The surface this binder covers is a mostly helical patch with both nonpolar and charged side chains, on a DUF222 domain-containing protein from Kutzneria sp. CA-103260. Nothing here is measured in the laboratory: structures and binding effects are all computed.

Target sequence: MEPSGAIVDLLLGANVATLTEEQKLTALVLVHRAIASLHHVRLSLLHEVEDTAEIAMAIHEPEQSMVHQKHRSAMLDRLPRMAELLRRGEIDLRRMETVDDRVVHLAKPELVTQVENALVDLAPSLTRTQLARRTTKAVAEADPLGYDQRRLKAQCR

Starting minibinder, 66 residues: SDFVEQARRTFRRLLRLARERGNPKAQRAAESGLRFLDAAIAQGYSESRIREQGDFMISFAEKKLS

A model of the two together, with the target as the first chain:
């Protein structure tokens, strides 16, 4: 069992209104991390499941939603180091999706890896907006084609 | 680490007290704390992460005993 899950069971059996303000804030942080870990589990399962209609029926979701989430689950393979951060609760789903949205168009897997390597150590300490900005910069650096072509053109004239 | 061993002893003490007083909620909280410590060590959590959650779970279990 992921250690983050232990806090969920404890809090589900409790009246959270009885927590102090400091305890409520700490509990929110711990729950946030546990939710990230569960998203990793959910995406891992969706990645392996073939029958999205059956899953959609079982959990009472529109099939289109399950299909979209299954397609999203491929980011676990594209960004394996980020996926490990998600599994441990060190980044949340939205931050990982922010990175994936900006790298999915790169034609070469090694460019995606280059971007991931530039971000992975910083990502846990960045907000979603900061991570988005850093990802955009890393993508521009990994795919210098347009930048280098403009620079080379200017130099030749 | 020093914290992990102290926390383990604390959870064991709380577990003994919960059993003596017939307090099943405190018993479950202390047992969850012991399982958490073992799992966190096995998964390689940093001491900072272990302390953050461990201190919370200790305080929670203590509150259930009071």
């Amino acid at each position: 069992m992921e250690p983050s899950g232990a806090i969920v069971d404890l809090l589900l059996g409790a009246n959270v209104a009885t927590l102090t303000e400091e305890q409520k804030l700490t509990a929110l942080v711990l729950v946030h991390r546990a939710i990230a870990s569960l998203h990793h589990v959910r995406l891992s399962l969706l990645h392996e499941v073939e029958d999205t209609a059956e899953i959609a029926m079982a959990i009472h979701e529109p099939e289109q939603s399950m299909v979209h989430q299954k397609h999203r689950s491929a980011m676990l393979d594209r960004l394996p180091r980020m996926a490990e951060l998600l599994r441990r609760g060190e980044i949340d789903l939205r931050r990982m999706e922010t990175v994936d949205d900006r790298v999915v168009h790169l034609a070469k897997p090694e460019l995606v890896t280059q971007v991931e390597n530039a971000l992975v150590d910083l990502a846990p300490s960045l907000t979603r907006t900061q991570l988005a900005r850093r990802t955009t910069k890393a993508v521009a650096e990994a795919d210098p084609l347009g930048y280098d072509q403009r620079r080379l053109k200017a130099q030749c004239r | 680490s020093d914290f992990v061993e102290q926390a383990r002893r604390t959870f064991r003490r709380l577990l003994r007290l919960a059993r003596e007083r017939g307090n099943p909620k405190a018993q479950r909280a202390a047992e969850s704390g012991l399982r958490f410590l073992d799992a966190a060590i096995a998964q390689g959590y940093s001491e900072s992460r272990i302390r953050e959650q461990g201190d919370f779970m200790i305080s929670f279990a203590e509150k259930k005993l009071s």

Every swap is in the binder, and each variant is compared with the parent sequence, the best design so far. The starting design has no reliably predicted binding position.

Only variants predicted to bind better are kept. Does Gln43→Ala with Lys63→Gln qualify?

Result: It qualifies; predicted binding goes up, and both swaps stay. The binder now docks convincingly. Ala43, in helix 2, rests on target Pro3 and hydrogen-bonds through its backbone to target Arg88. Gln63, in helix 3, hydrogen-bonds to the backbone of target Thr18. Either swap could be responsible.

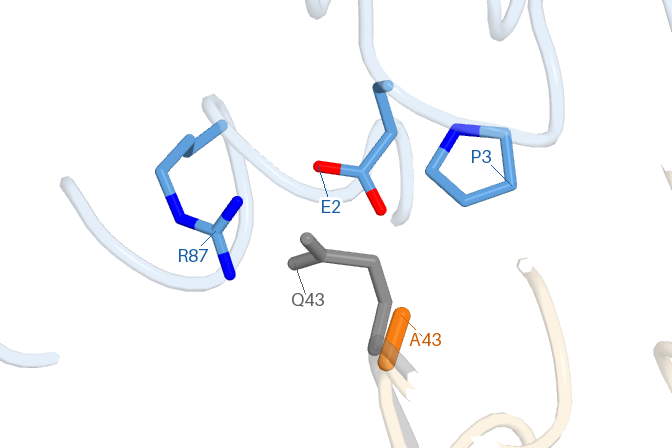
Gln43→Ala beside target Glu2, Pro3 and Arg87, with the old side chain gray, the new one orange and target residues blue. Throughout, dashed lines are the polar contacts of just the one model drawn; the description keeps to bonds found in a majority of the models.

Is the variant with Ala29→Leu and Tyr45→Leu expected to bind less or more avidly than the parent sequence?

Result: Much less avidly in the model, so it is dropped. Ala29, in helix 2, only grazes target Leu10, but the loop residue Tyr45 lies against target Glu2, Pro3 and Ser4, hydrogen-bonding to Glu2 and Ser4. The variant has no dependable docking position. Leucine cannot make those side-chain hydrogen bonds, though crowding at position 29 may also contribute.

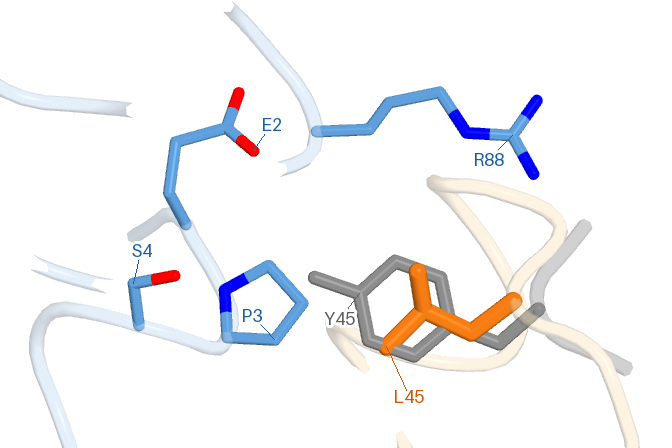
Tyr45→Leu with target Glu2, Pro3, Ser4 and Arg88.

Do Ala43→Glu, Phe60→Val and Lys64→Met together make the binder bind better?

Result: Yes, predicted binding goes up, and all three carry forward. Glu43 keeps alanine's contacts and adds salt bridges to target Arg87 and Arg88, although it approaches the like-charged target Glu2. In helix 3, Val60 retains target Leu10 and Leu19 but gives up Ala14, which Met64 covers more fully than lysine does. Nearby, binder Arg35 gains a salt bridge to target Asp9. The credit cannot be divided.

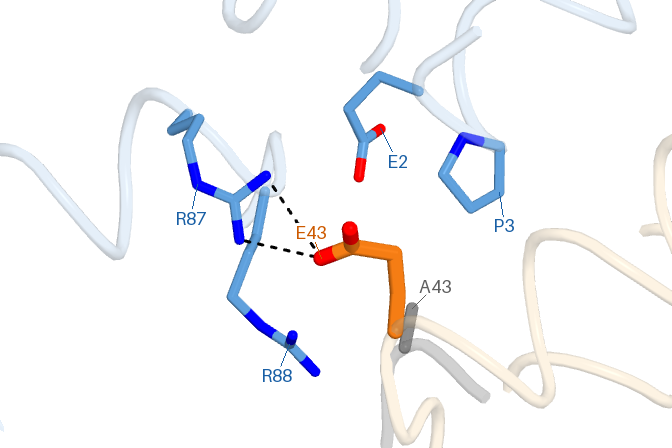
Ala43→Glu with target Glu2, Pro3, Arg87 and Arg88.

How do Ala40→Met, Gly44→Leu and Phe56→Tyr affect the bound state?

Result: It is predicted to be strongly destabilised, and the parent sequence stands. In the parent, Ala40 of helix 2 meets target Pro3, the loop's Gly44 skims target Arg88, and Phe56 of helix 3 nestles among target Ile7, Leu11, Gln23, Thr26, Ala27 and Leu30. The variant cannot be placed with confidence. Added bulk, lost loop flexibility or a hydroxyl in a largely nonpolar pocket could each explain this.

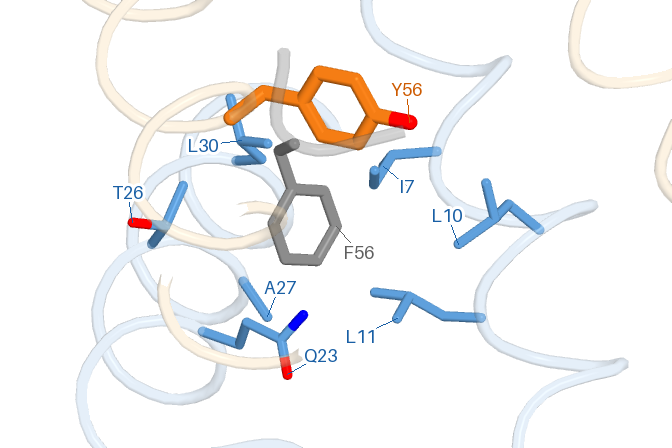
Phe56→Tyr, laid onto the earlier design's pose, with target Ile7, Leu10, Leu11, Gln23, Thr26, Ala27 and Leu30.

What verdict would you give Arg28→Ile?

Result: Favourable; predicted binding goes up, and Ile28 is kept. Despite their opposite charges, this helix 2 arginine hardly reaches target Asp9. Isoleucine sits against that residue, and binder Lys25 gains contact with target Gly13. A shorter, less flexible side chain may let this end of the helix settle closer.

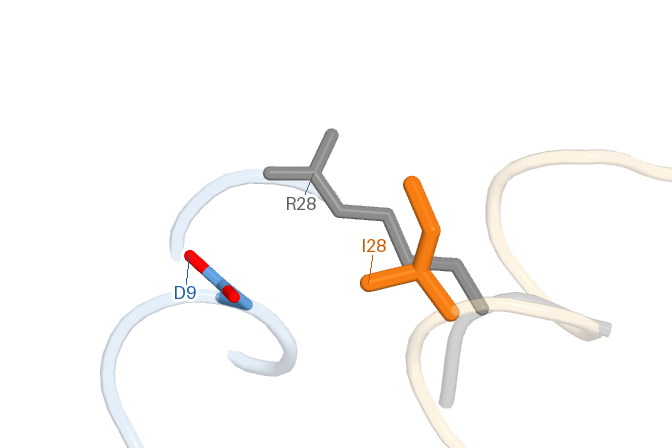
Arg28→Ile beside target Asp9.

Does the combination of Glu43→Ala, Glu52→Lys and Gln53→Glu qualify as an improvement?

Result: It does; predicted binding rises, and this becomes the parent sequence. Ala43 gives up the salt bridges but escapes repulsion from target Glu2 and Glu84. In helix 3, Lys52 loses the salt bridge to target Arg33, while Glu53 forms one. Position 53 also keeps target Leu30 and trades a hydrogen bond to the backbone of target Pro3 for contact with Ile7. Binder Phe36 and Met57 reach target Ile7 too, while Ile28 leaves target Asp9. The net gain need not mean that every swap helps.

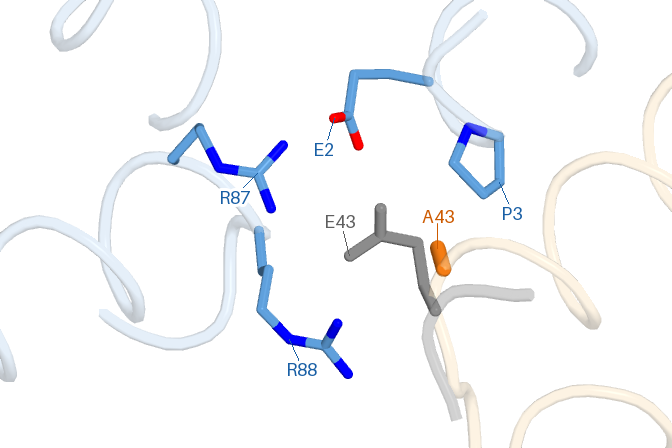
Glu43→Ala with target Glu2, Pro3, Arg87 and Arg88.

Would Glu53→Met bind less or more avidly than the parent sequence?

Result: Far less avidly, by prediction, so Glu53 stays. Methionine preserves the contacts with target Ile7 and Leu30 but cannot form the salt bridge to Arg33. As this is the only swap, the charge pair appears to matter greatly.

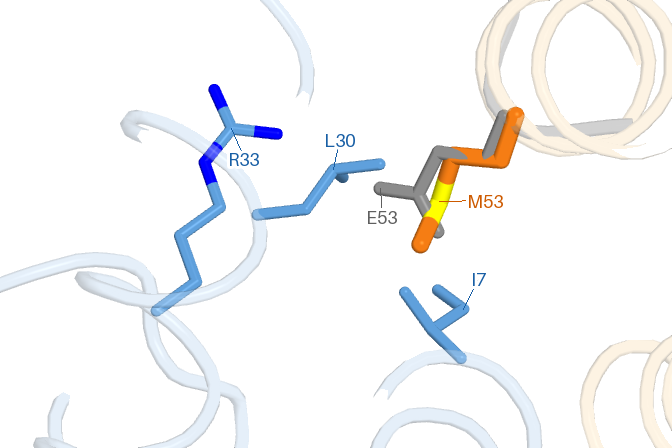
Glu53→Met with target Ile7, Leu30 and Arg33.

Does Lys52→Glu make the binder bind better?

Result: Yes, modelled binding goes up, and the swap is adopted. Lysine has no lasting target contact, whereas glutamate restores a salt bridge to target Arg33. That arginine now has two acidic partners, Glu52 and Glu53, which suggests that the earlier three-swap variant improved in spite of its lysine.

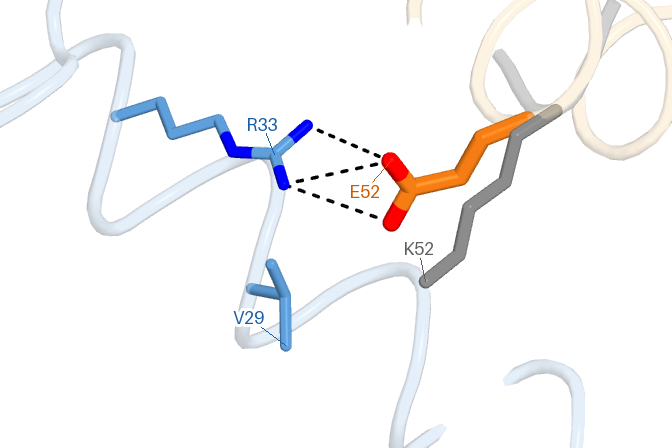
Lys52→Glu with target Val29 and Arg33.

What is the impact of Ala39→Asn, Glu52→Met and Val60→Leu on the bound state?

Result: The model destabilises it sharply, and none is kept. Asn39, in helix 2, adds target Met1 to alanine's contact with Pro3. Met52 exchanges the salt bridge for contacts with target Val29 and Leu30, and Leu60 touches target Leu10 just as valine does. Binder Ala29 and Ser32 lose their target contacts. The missing charge pair is a likely contributor, though it is not isolated here.

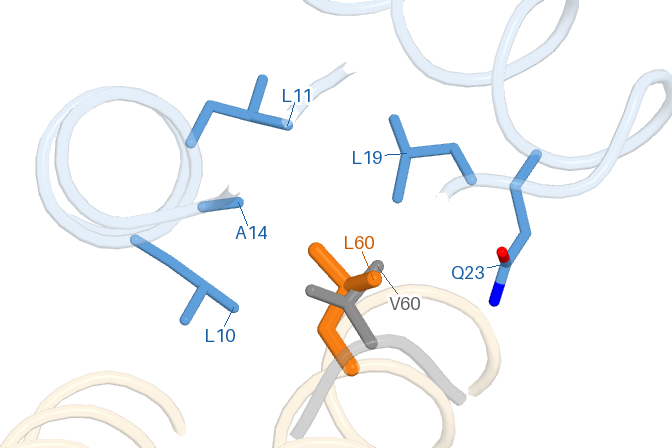
Val60→Leu with target Leu10, Leu11, Ala14, Leu19 and Gln23.

What is the verdict on Ala39→Ile?

Result: Unfavourable; predicted binding falls steeply, and alanine remains. Isoleucine reaches target Met1 and Glu2 as well as Pro3, and binder Tyr45 gains contacts, but binder Ala43 loses its hold on target Pro3. The branched side chain probably props the helix away, so touching more residues need not mean fitting better.

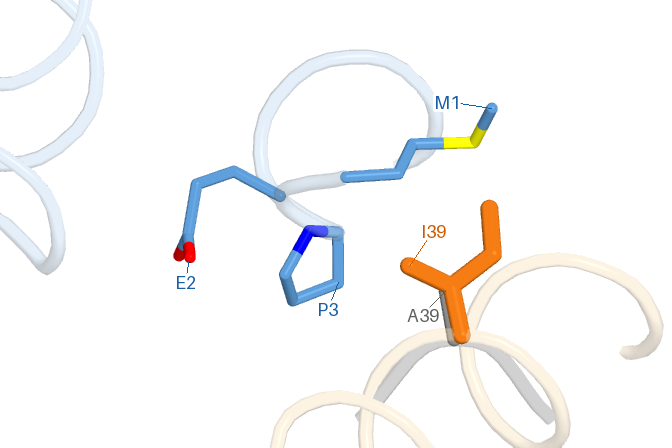
Ala39→Ile with target Met1, Glu2 and Pro3.

Does Ala43→Ser earn a place by improving binding?

Result: It does not; predicted binding is about flat, so Ala43 stays. Serine keeps both the contact with target Pro3 and the backbone hydrogen bond to Arg88. That bond needs no particular side chain, which may explain the tolerance.

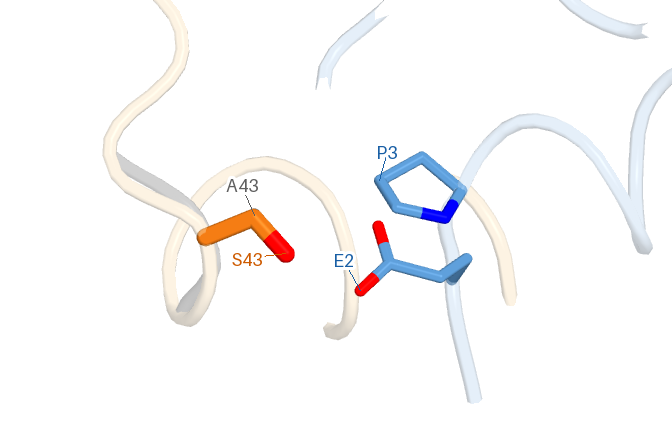
Ala43→Ser with target Glu2 and Pro3.

With Lys25→Glu and Ala29→Pro, is the target bound less or more avidly?

Result: Much less avidly in the prediction, and the pair is discarded. Glu25 loses lysine's contact with target Gly13. Pro29 still meets target Leu10, but binder Ser32 slips off target Ala6. Proline lacks the amide hydrogen used in helical hydrogen bonds and may distort helix 2, although either swap could be at fault.

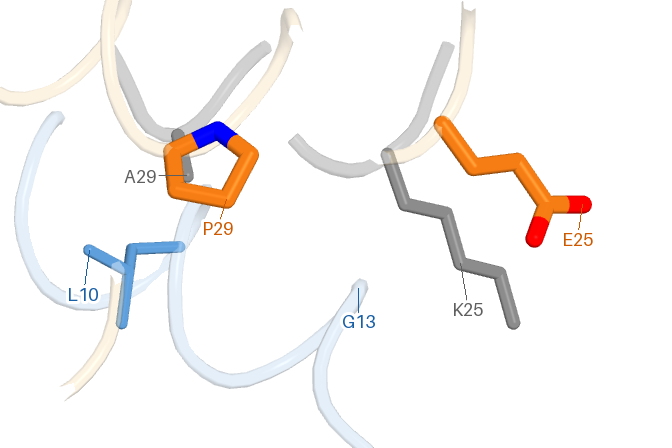
Ala29→Pro and Lys25→Glu with target Leu10 and Gly13.

Do Ala40→Ser, Glu52→Gln and Met57→Tyr improve binding?

Result: No, predicted binding is far worse, and the parent sequence is unchanged. Ser40 still touches target Pro3, but neutral Gln52 only brushes target Arg33. In helix 3, Met57 lies against target Ile7 and Leu10; tyrosine instead meets Ala6 and Leu10 and hydrogen-bonds to the backbone of Ile7. Binder Ala29, Ser32 and Phe36 each lose a contact, so the bulky ring may displace helix 2, compounding the lost salt bridge.

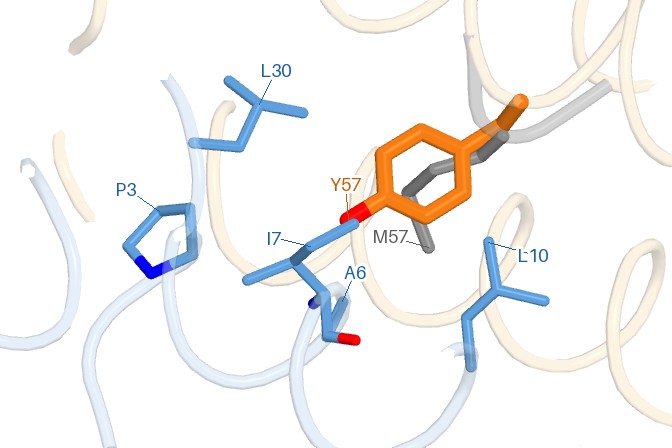
Met57→Tyr with target Pro3, Ala6, Ile7, Leu10 and Leu30.

How would you characterise the effect of Ala40→Lys on the bound state?

Result: It is strongly destabilised in the model, so Ala40 is retained. Lysine still touches target Pro3, but binder Phe36 and Ala43 both lose contact with that proline. A long, charged side chain seems to disrupt the close fit around it.

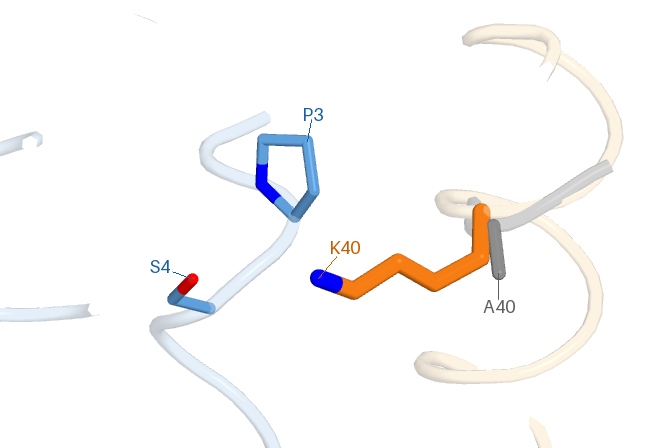
Ala40→Lys with target Pro3 and Ser4.

What verdict do Ile28→Arg, Ala39→Thr and Met57→Ala receive?

Result: Unfavourable; predicted binding drops a long way, and all three are rejected. Arg28 forms a salt bridge with target Asp9, which Ile28 by now only grazes, and Thr39 keeps the contact with target Pro3. Ala57, however, scarcely reaches target Ile7 and Leu10, and binder Glu53 loses Ile7. Lost nonpolar packing or branching at position 39 may outweigh the new charge pair.

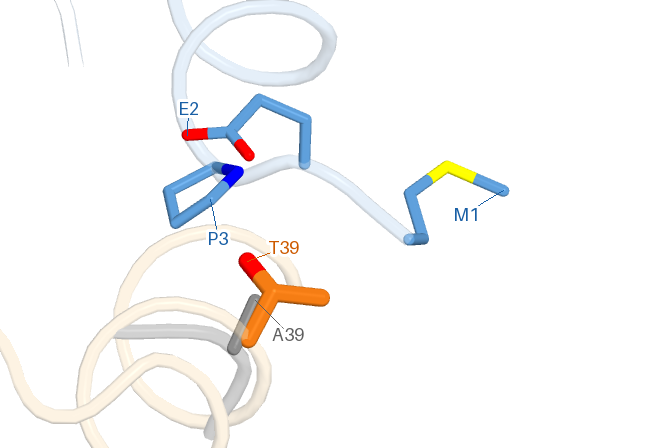
Ala39→Thr with target Met1, Glu2 and Pro3.

Does Ser32→Ala qualify as a gain in binding?

Result: It does not; predicted binding is essentially level, and Ser32 stays. Either side chain at this helix 2 position rests against target Ala6, which binder Met57 also reaches in the variant. The serine hydroxyl appears dispensable.

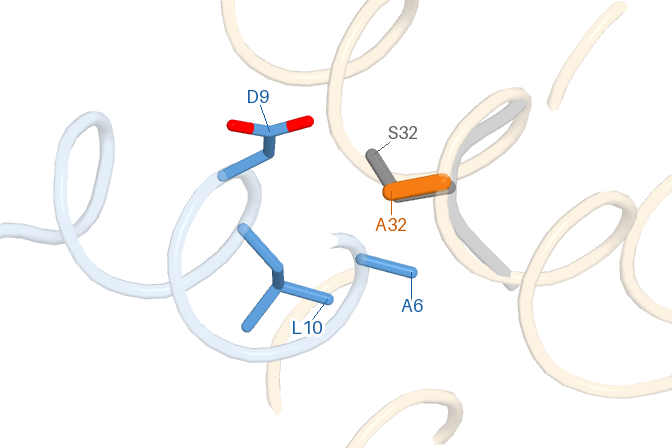
Ser32→Ala with target Ala6, Asp9 and Leu10.

Is a variant with Ser32→Thr and Met64→Tyr expected to bind less or more avidly?

Result: Far less avidly by prediction, so it is set aside. Thr32 keeps the contact with target Ala6, but Tyr64 only skims target Gly13 and Ala14, where methionine sits firmly against Ala14. Binder Ala29 also loses target Leu10. Branching at 32 or a rigid ring at 64 could spoil the fit; the two are not tested apart.

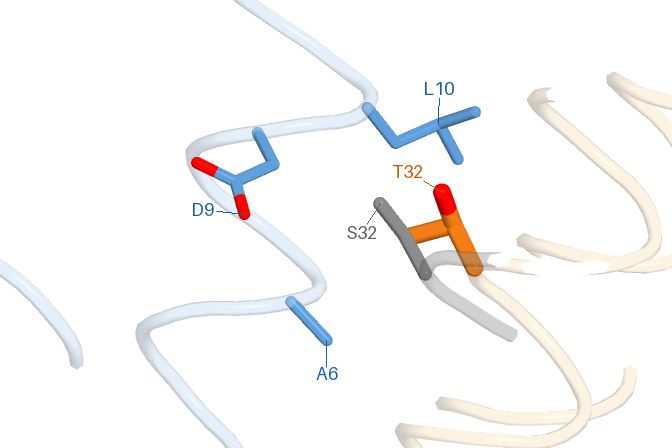
Ser32→Thr with target Ala6, Asp9 and Leu10.

The best design overall is the one produced by Lys52→Glu: SDFVEQARRTFRRLLRLARERGNPKAQIAAESGLRFLDAAIAAGYSESRIREEGDFMISVAEQMLS

It differs from the start by Arg28→Ile, Gln43→Ala, Gln53→Glu, Phe60→Val, Lys63→Gln and Lys64→Met. It is predicted to bind far better, with a confidently modelled interface.

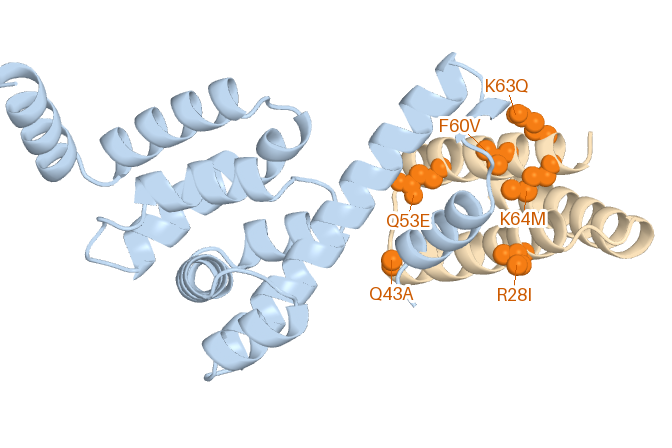
The final complex, with the target pale blue, the binder pale orange and the side chains that differ from the start as orange spheres.

For this target, the predictions favour small side chains where helix 2 lies closest: alanine at binder positions 39 and 40, and alanine or serine at 32 and 43. These surround target Pro3 and Ala6, together with binder Phe36 and Tyr45. They also favour acidic residues at both 52 and 53, paired with target Arg33, and isoleucine over arginine at 28.

The best model covers the nonpolar patch with binder Ala29, Phe56, Met57, Val60 and Met64, against target Ile7, Leu10, Leu11, Ala14 and Leu30, though none of these positions is tested alone. Around the rim, binder Arg35 and Arg49 pair with target Asp9 and Glu90, while binder Ser59 and Gln63 hydrogen-bond to target Gln23.

The predictions argue most clearly against bulk at binder positions 39 and 40 and against losing the negative charge at 52 or 53. On the weaker evidence of combined swaps, they also disfavour leucine or proline at 29, leucine at 45, and tyrosine at 56, 57 or 64.